Mutating an antibody Fv against a GYD domain-containing protein

The target, a GYD domain-containing protein or one domain of it: MKFITLAKVRPGAWSRLTSELPAACYEGMKWAYVTYGQYDVAFEWEAKDLETANKVMKHMAGSDLLASETLVVASTLKEFGQV

The starting Fv: VH: QVQLVQSGAEVKKPGSSVKVSCKASGGTIITYRISWVRQAPGQGLEWMGWIVELLDTENYAQKFQGRVIITADESSNTAYMELNSLKSEDTAVYYCAKAKPGEFIGGRYQPKNGQDIWGQGTMVTVSS VL: DIVLTQTPLSLPVSLGDQASISCRSSQSLLDEDGNNALHWYLQKPGQSPKLLIYKASNRDSGVPDRFSGSGSGTDFTLKISRVEAEDLGVYFCSQTYDDSSITFGAGTKLELK

The two are predicted to dock like this:
Amino acid sequence: MKFITLAKVRPGAWSRLTSELPAACYEGMKWAYVTYGQYDVAFEWEAKDLETANKVMKHMAGSDLLASETLVVASTLKEFGQV
Amino acid sequence: QVQLVQSGAEVKKPGSSVKVSCKASGGTIITYRISWVRQAPGQGLEWMGWIVELLDTENYAQKFQGRVIITADESSNTAYMELNSLKSEDTAVYYCAKAKPGEFIGGRYQPKNGQDIWGQGTMVTVSS
Amino acid sequence: DIVLTQTPLSLPVSLGDQASISCRSSQSLLDEDGNNALHWYLQKPGQSPKLLIYKASNRDSGVPDRFSGSGSGTDFTLKISRVEAEDLGVYFCSQTYDDSSITFGAGTKLELK
Repeated sequence: MKFITLAKVRPGAWSRLTSELPAACYEGMKWAYVTYGQYDVAFEWEAKDLETANKVMKHMAGSDLLASETLVVASTLKEFGQV
Repeated sequence: QVQLVQSGAEVKKPGSSVKVSCKASGGTIITYRISWVRQAPGQGLEWMGWIVELLDTENYAQKFQGRVIITADESSNTAYMELNSLKSEDTAVYYCAKAKPGEFIGGRYQPKNGQDIWGQGTMVTVSS
Repeated sequence: DIVLTQTPLSLPVSLGDQASISCRSSQSLLDEDGNNALHWYLQKPGQSPKLLIYKASNRDSGVPDRFSGSGSGTDFTLKISRVEAEDLGVYFCSQTYDDSSITFGAGTKLELK
């Protein structure tokens, strides 16, 4: 299963984020971006099921991230365009 | 800085089991890929398997499939390797090791950087 | 499994010499991203392995610049520009291209003449 997490970075945590947050999610992590707008970062990550994903999200909630929102990916645009 | 500290040396009889511990400090063990690698006296390195506890994922070398169990415990911050049905050929130093974090290049995560932190090793001697 | 063949198995040197160690893979270790998943470790006597070079050519943190890695695909080389006493020990190459079957070379012992 694939997920996208959008989050704000706690003030003063940027140096830790670039060295710490990717480390916390190494095996499931696929893509990460620094963004402008309502959110500061976006992560694309994978977990085998929702139970595992919930454990990962609880772990992220204990980090330097604020106001996180996690989306479950339903399909990719290429696959969607083949319908 | 992450450190891995292993349990002490063990002497075992053939047919018994051994459980080696690997305690992390300066980091959270369930978030790492922890590998177990052994080295028989005067021999090279042999990978046994790895775990990522947070993701509930694991892999075992085919040679050890069915004899080895790798686990990790969040509350004690400790990984374990249990090897069953011991034989004299299992006499070795057993290491735990943490995978080096990957890099983001063009936004994509690129893992597979080998093992950057190793425990001190645990000598397991199997003799009758 | 991916077989890694190291040469030489023993490399006698004098301090200050240049040293070169080869690792050959039974298949290409170059992935879709252009990374070679080949790593070099040093194991000093009585110690655990220490990562020197990751992904063929990148030095791990704190590794002196006299160590350099090169190669791609199936053929890889570790070079030491000027051997110091602290560099003595056994050097292993390892592949993580197949992370379900990680393998090591047999090792190269760097020792004094």

The site on the target spans helical residues (Ala23 to Tyr26, Thr52, Lys55, Val56, His59), strand residues (Lys30 to Ala32, Trp45, Glu46) and loop residues (Leu21, Glu27 to Met29, Lys48). Numbering is sequential along each chain rather than by an antibody scheme. Antibody residues are marked VH or VL, and unmarked ones belong to the target. All structures and effects are computed, with no experimental confirmation. Each mutant is compared with the parent sequence, the best design up to that point.

1. What happens with lysine in place of VH Arg33, phenylalanine in place of VH Leu54 and glutamine in place of VH Phe104? Prediction: The mutant ranks far lower and cannot be placed reliably on the target. In the parent, VH Arg33 forms a salt bridge with Glu27, VH Leu54 rests on Lys55, Val56 and His59, and VH Phe104 covers Met29, Trp31 and Ala32. Any of the three mutations could be responsible.

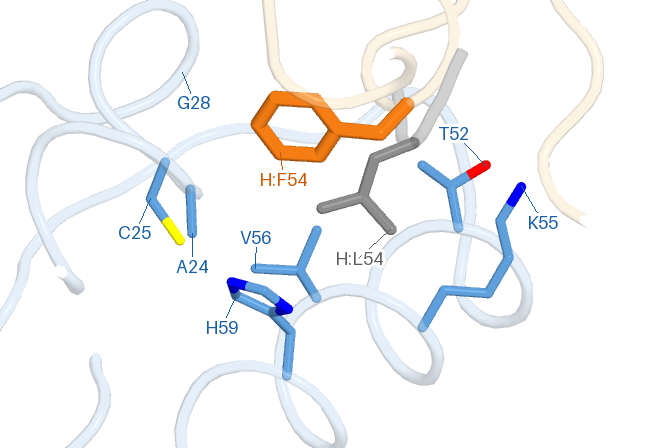
Phenylalanine in place of VH Leu54 near Lys55, Val56 and His59, with the old side chain gray, the new one orange and target residues blue. The close-ups each come from a single predicted structure, whose polar contacts are dashed; some don't hold up in repeat predictions, and the text doesn't count them.

2. How does alanine in place of VH Phe104 fare? Prediction: It gives a poorer predicted binder. The CDR-H3 ring lies against Met29, Trp31 and Ala32, whereas a methyl group only grazes Ala32, probably leaving this hydrophobic patch exposed.

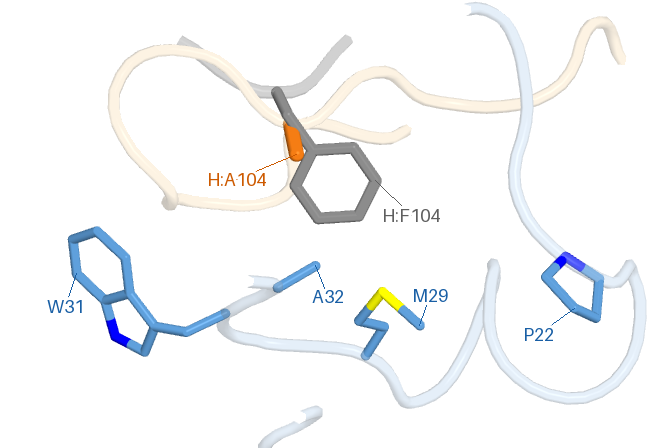
Alanine in place of VH Phe104, with Met29, Trp31 and Ala32.

3. What about alanine in place of VH Val52, tyrosine in place of VH Leu54 and methionine in place of VH Gly107? Prediction: The mutant comes out far behind, with no dependable binding arrangement. In the parent, VH Val52 touches Glu27, VH Leu54 meets the helix bearing Val56, and VH Gly107 makes a backbone hydrogen bond with Ala32. Lost packing or added bulk could be at fault.

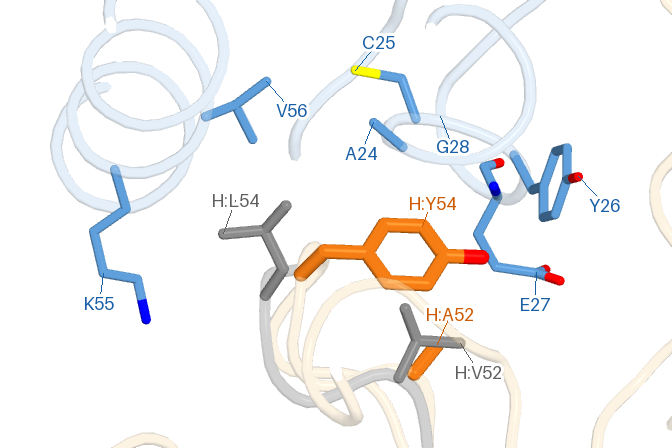
Tyrosine in place of VH Leu54 and alanine in place of VH Val52, laid onto the parent's pose near Glu27, Lys55 and Val56.

4. What follows from tyrosine in place of VH Leu55, tyrosine in place of VH Phe104 and asparagine in place of VH Gly106? Prediction: The modelled interaction gets stronger, and this becomes the parent sequence. Where leucine meets only Glu27, VH Tyr55 also reaches Gly28, Ala47, Thr52 and Val56 and hydrogen bonds to the Ala24 backbone. VH Tyr104 trades Trp31 for Leu21, VH Asn106 brushes Trp31 as glycine does, and VH Arg33 keeps its salt bridge but loses its packing on Glu27. The extra reach of VH Tyr55 is a plausible cause, though it is not tested alone.

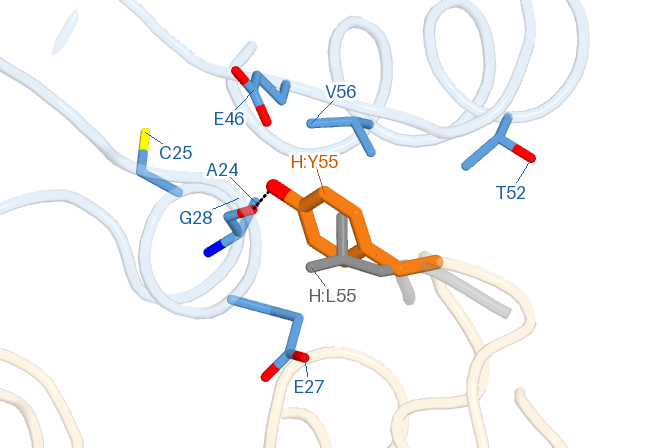
Tyrosine in place of VH Leu55, with Ala24, Glu27, Gly28, Thr52 and Val56.

5. What does aspartate in place of VH Thr57 do? Prediction: It is predicted to be strongly deleterious. Threonine sits at the fringe of Glu27, so aspartate brings two negative charges close together, and repulsion is the likely cost. VH Ile30 also loses His59, while VH Asp56 gains a backbone hydrogen bond to Lys48.

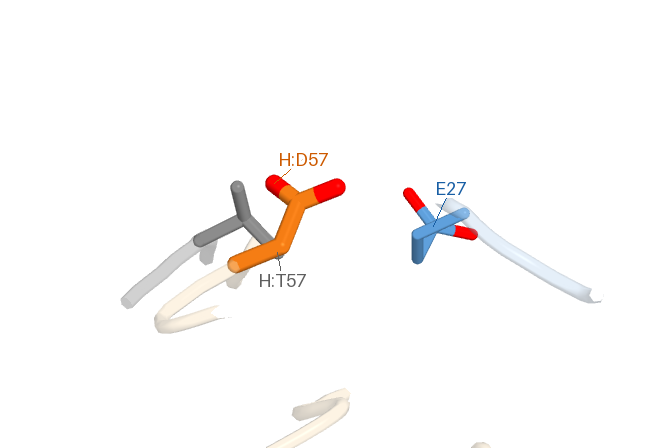
Aspartate in place of VH Thr57, beside Glu27.

6. How does leucine in place of VH Tyr109 compare? Prediction: The mutant ranks lower. Leucine keeps the contacts with Met29 and Lys30 and the backbone hydrogen bond to Lys30, but misses Tyr26, suggesting that contact between the two rings matters. Packing by CDR-H1 and CDR-H2 on Ala23 and Ala24 also thins.

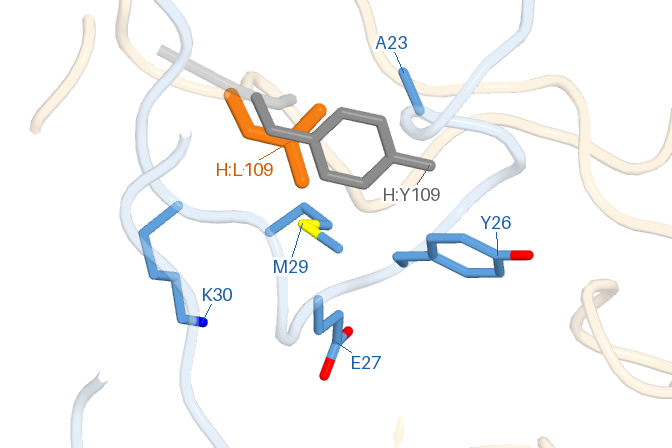
Leucine in place of VH Tyr109, with Tyr26, Met29 and Lys30.

7. What is the effect of valine in place of VH Arg108? Prediction: The modelled interaction gets much weaker. Both residues lie against Trp31, so the contacts do not explain the drop. Arginine's long, positively charged side chain may suit the tryptophan ring in a way valine cannot.

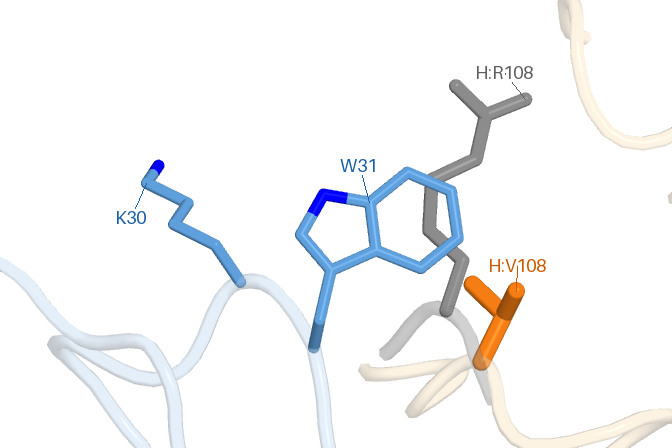
Valine in place of VH Arg108, with Lys30 and Trp31.

8. What about threonine in place of VH Tyr109? Prediction: This mutant is a poorer predicted binder. Threonine adds hydrogen bonds to the backbone of Met29 and Lys30 and touches Leu21, but gives up Tyr26, while VH Tyr104 exchanges Met29 for Glu20. The new polar contacts apparently cannot replace the ring.

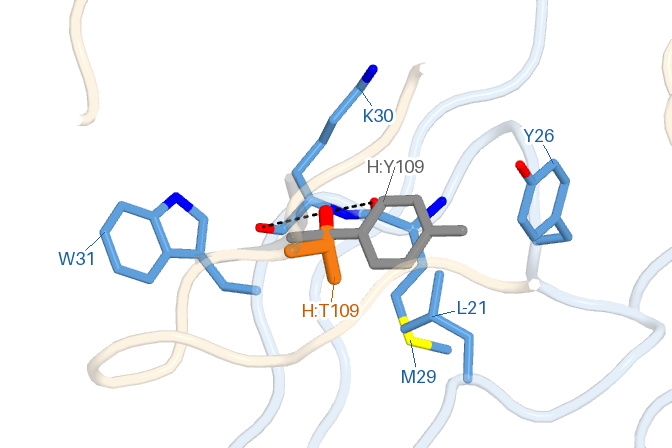
Threonine in place of VH Tyr109, with Leu21, Tyr26, Met29 and Lys30.

9. Where does isoleucine in place of VH Arg33 leave the design? Prediction: It comes out far behind. The salt bridge from CDR-H1 to Glu27 disappears, isoleucine finds no lasting contact, and VH Tyr55 loses its hydrogen bond to Ala24. The charge pair may also help hold CDR-H2 in position.

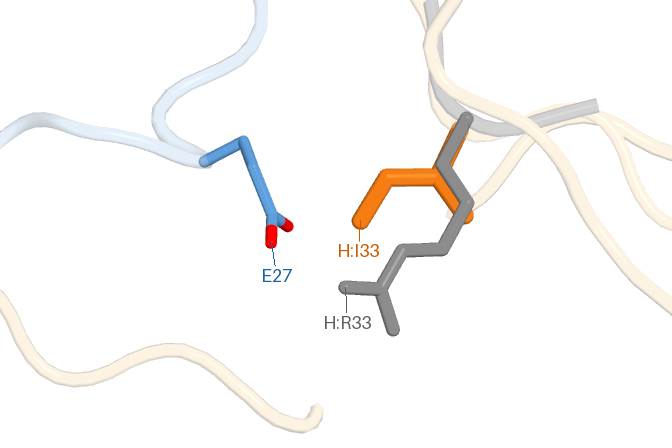
Isoleucine in place of VH Arg33, with Glu27.

10. How does arginine in place of VH Tyr104 perform? Prediction: The mutation is predicted to be deleterious. Tyrosine covers Leu21, Met29 and Ala32, but arginine settles on nothing, as might be expected of a charge facing a nonpolar patch. VH Tyr109 also loses its packing on Lys30, though VH Tyr32 picks up Ala23.

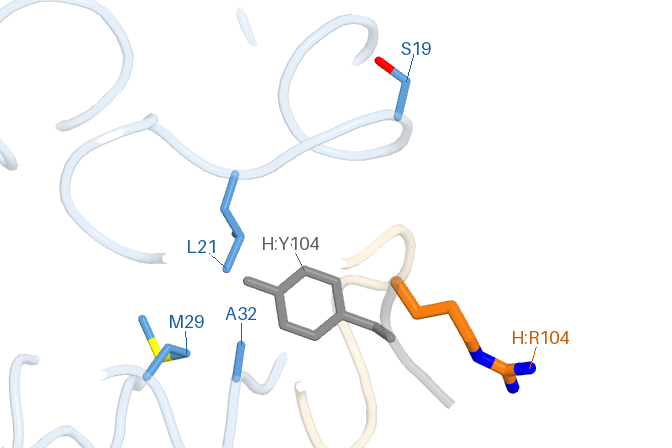
Arginine in place of VH Tyr104, with Leu21, Met29 and Ala32.

11. What results from tyrosine in place of VH Arg33, serine in place of VH Thr57 and serine in place of VH Pro101? Prediction: The mutant ranks far lower, and its position on the target is uncertain. The parent's VH Pro101 rests on Tyr26, and VH Thr57 hardly reaches Glu27. Removing the arginine's salt bridge could be enough, judging by mutant 9, but the serines may contribute.

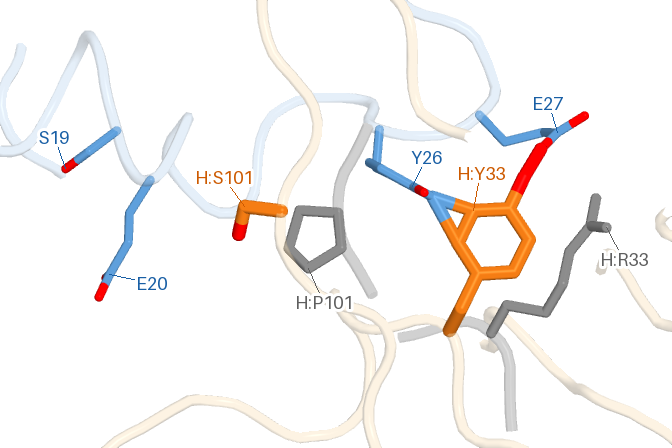
Tyrosine in place of VH Arg33 and serine in place of VH Pro101, near Tyr26 and Glu27.

12. What does aspartate in place of VH Tyr109 bring? Prediction: The modelled interaction gets weaker. Aspartate holds none of the contacts with Tyr26, Met29 or Lys30, not even the backbone hydrogen bond. A short, charged side chain seems ill suited here, despite the nearby lysine.

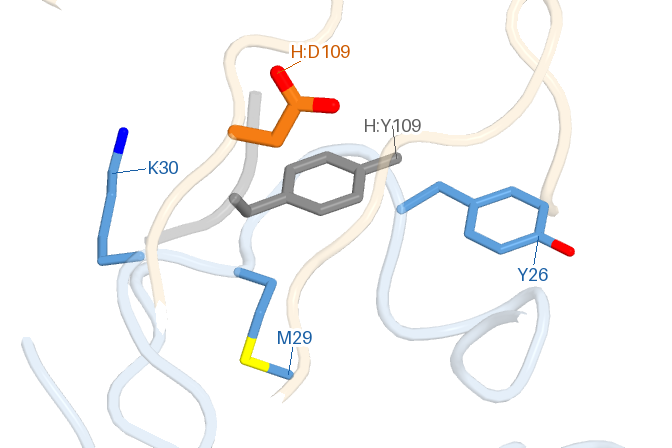
Aspartate in place of VH Tyr109, with Tyr26, Met29 and Lys30.

13. What happens with tryptophan in place of VH Asp56? Prediction: The result is a much poorer predicted binder. Tryptophan spreads over Lys48, Glu51, Thr52 and Lys55 and makes a backbone hydrogen bond to Lys48, while VH Glu53 gains a salt bridge with Lys55. The aspartate's salt bridge to Lys48 is gone, however, and on this polar surface it appears to be worth more than the added coverage.

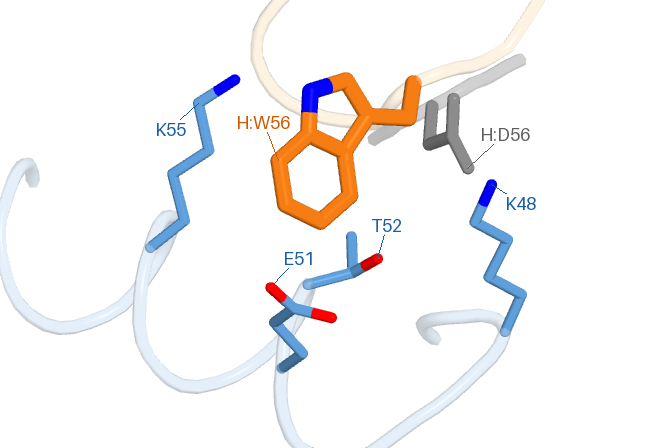
Tryptophan in place of VH Asp56, with Lys48, Glu51, Thr52 and Lys55.

14. What comes of leucine in place of VH Tyr55, phenylalanine in place of VH Tyr104 and proline in place of VH Arg108? Prediction: The mutant falls far behind. The Fv shifts on the target, VH Leu55 retains only Glu27, VH Phe104 misses Leu21, and VH Pro108 still meets Trp31. VH Thr31 moves from Ala23 and Ala24 to His59, and VH Asn106 gains a hydrogen bond to the Val34 backbone. Losing VH Tyr55 or VH Arg108 is a plausible cause, but the effects cannot be separated.

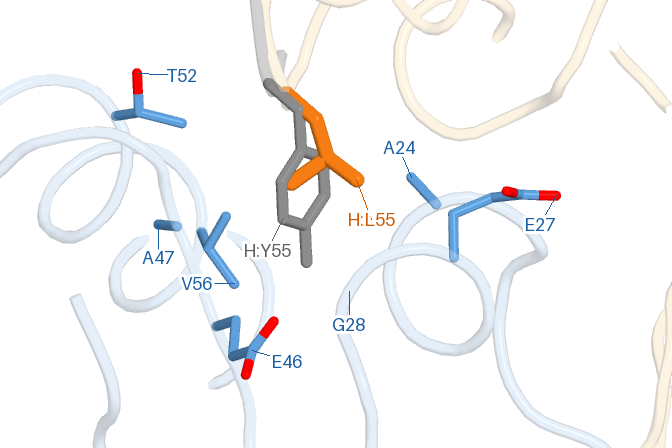
Leucine in place of VH Tyr55, with Ala24, Glu27, Gly28 and Val56.

15. And phenylalanine in place of VH Tyr104 on its own? Prediction: It is predicted to be beneficial, and the mutant becomes the parent sequence. The ring still covers Leu21, Met29 and Ala32, and VH Tyr55 loses Thr52, so the contacts show no obvious gain. The nonpolar patch may simply favor a ring without a hydroxyl. This suggests that mutant 4 owes its advance to VH Tyr55, VH Asn106 or both.

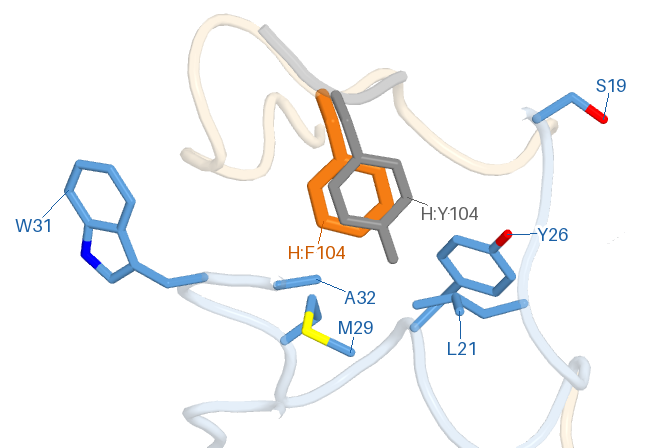
Phenylalanine in place of VH Tyr104, with Leu21, Met29 and Ala32.

16. What about tyrosine in place of VH Asp56, leucine in place of VH Gly102 and tryptophan in place of VH Tyr109? Prediction: The combination is predicted to be strongly deleterious, and no trustworthy complex emerges. It removes the charge that pairs with Lys48, enlarges the ring that meets Tyr26, and adds a side chain where glycine has no regular target contact. The lost charge echoes mutant 13, though crowding in CDR-H3 is also possible.

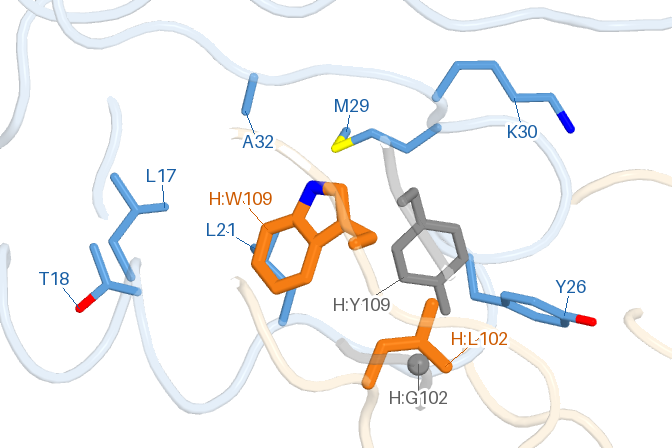
Tryptophan in place of VH Tyr109 and leucine in place of VH Gly102, near Leu21, Tyr26, Met29 and Lys30.

17. How does serine in place of VH Thr31 fare? Prediction: The mutant ranks lower. Threonine fits against Ala23 and Ala24, whereas serine only skims them and His59, and VH Phe104 loses Leu21. The threonine methyl probably completes the fit against the two alanines.

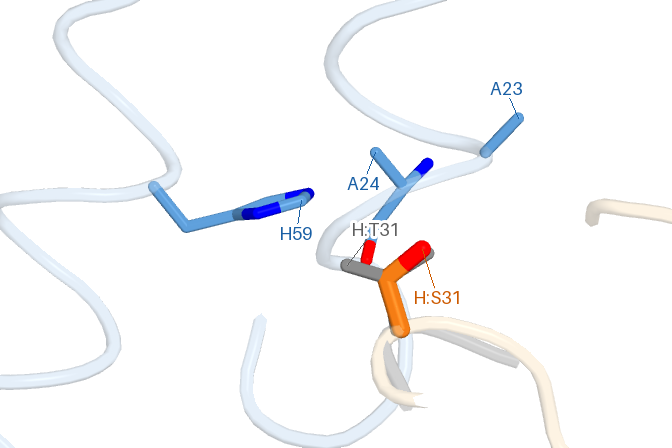
Serine in place of VH Thr31, with Ala23, Ala24 and His59.

18. What follows from glutamine in place of VH Thr57, tyrosine in place of VH Gly107 and phenylalanine in place of VH Tyr109? Prediction: The modelled interaction gets much weaker. VH Gln57 stays at the edge of Glu27, and VH Tyr107 adds packing on Trp31 and Tyr33, but VH Phe109 loses Tyr26. Both CDR-H3 backbone hydrogen bonds survive, while VH Thr31 leaves the alanines and framework VH Glu74 loses its hydrogen bond to His59. These losses may outweigh the new packing, with no single mutation clearly to blame.

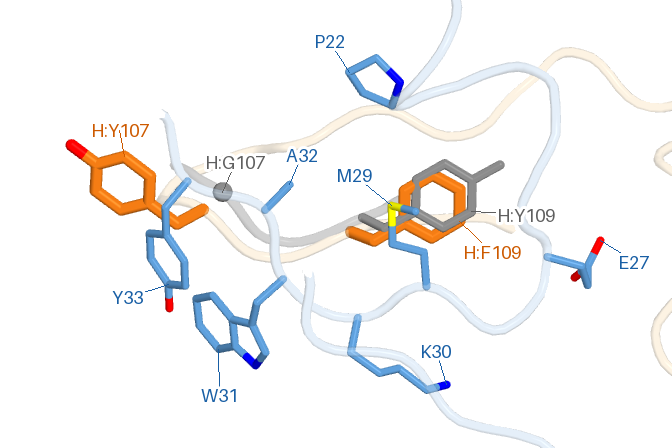
Phenylalanine in place of VH Tyr109 and tyrosine in place of VH Gly107, with Met29, Lys30, Trp31, Ala32 and Tyr33.

The best design is mutant 15, a far better predicted binder than the starting Fv, with a confidently modelled interface. It carries tyrosine in place of VH Leu55 and asparagine in place of VH Gly106, with VH Phe104 restored and VL unchanged.

Its sequence: VH: QVQLVQSGAEVKKPGSSVKVSCKASGGTIITYRISWVRQAPGQGLEWMGWIVELYDTENYAQKFQGRVIITADESSNTAYMELNSLKSEDTAVYYCAKAKPGEFINGRYQPKNGQDIWGQGTMVTVSS VL: DIVLTQTPLSLPVSLGDQASISCRSSQSLLDEDGNNALHWYLQKPGQSPKLLIYKASNRDSGVPDRFSGSGSGTDFTLKISRVEAEDLGVYFCSQTYDDSSITFGAGTKLELK

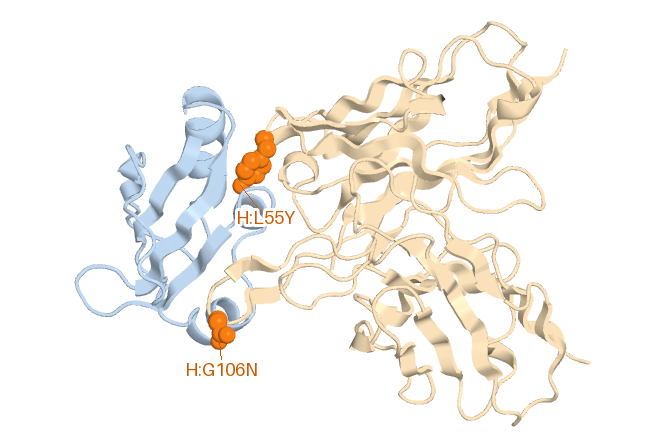
The final complex, with the target pale blue, the Fv pale orange and side chains that differ from the start as orange spheres.

What does this target want from a binder? The predictions favor an interface carried by VH and anchored by two salt bridges, VH Arg33 to Glu27 and VH Asp56 to Lys48. Between them, the best designs have VH Tyr55 reaching the Ala24 backbone, with VH Leu54 against Val56 and His59 and VH Thr31 on Ala23 and Ala24. In CDR-H3 they favor a nonpolar ring at VH 104 over Leu21, Met29 and Ala32, arginine at VH 108 against Trp31, and tyrosine at VH 109 reaching Tyr26, while the backbones of VH Gly107 and VH Tyr109 bond to the target's strand.

The predictions disfavor a negative charge beside Glu27, small or charged side chains at VH 104 and VH 109, and trading either salt bridge for hydrophobic bulk. Aromatics at VH 54 and larger residues at VH 107 appear only in combinations that rank far lower, so the case against them is less certain.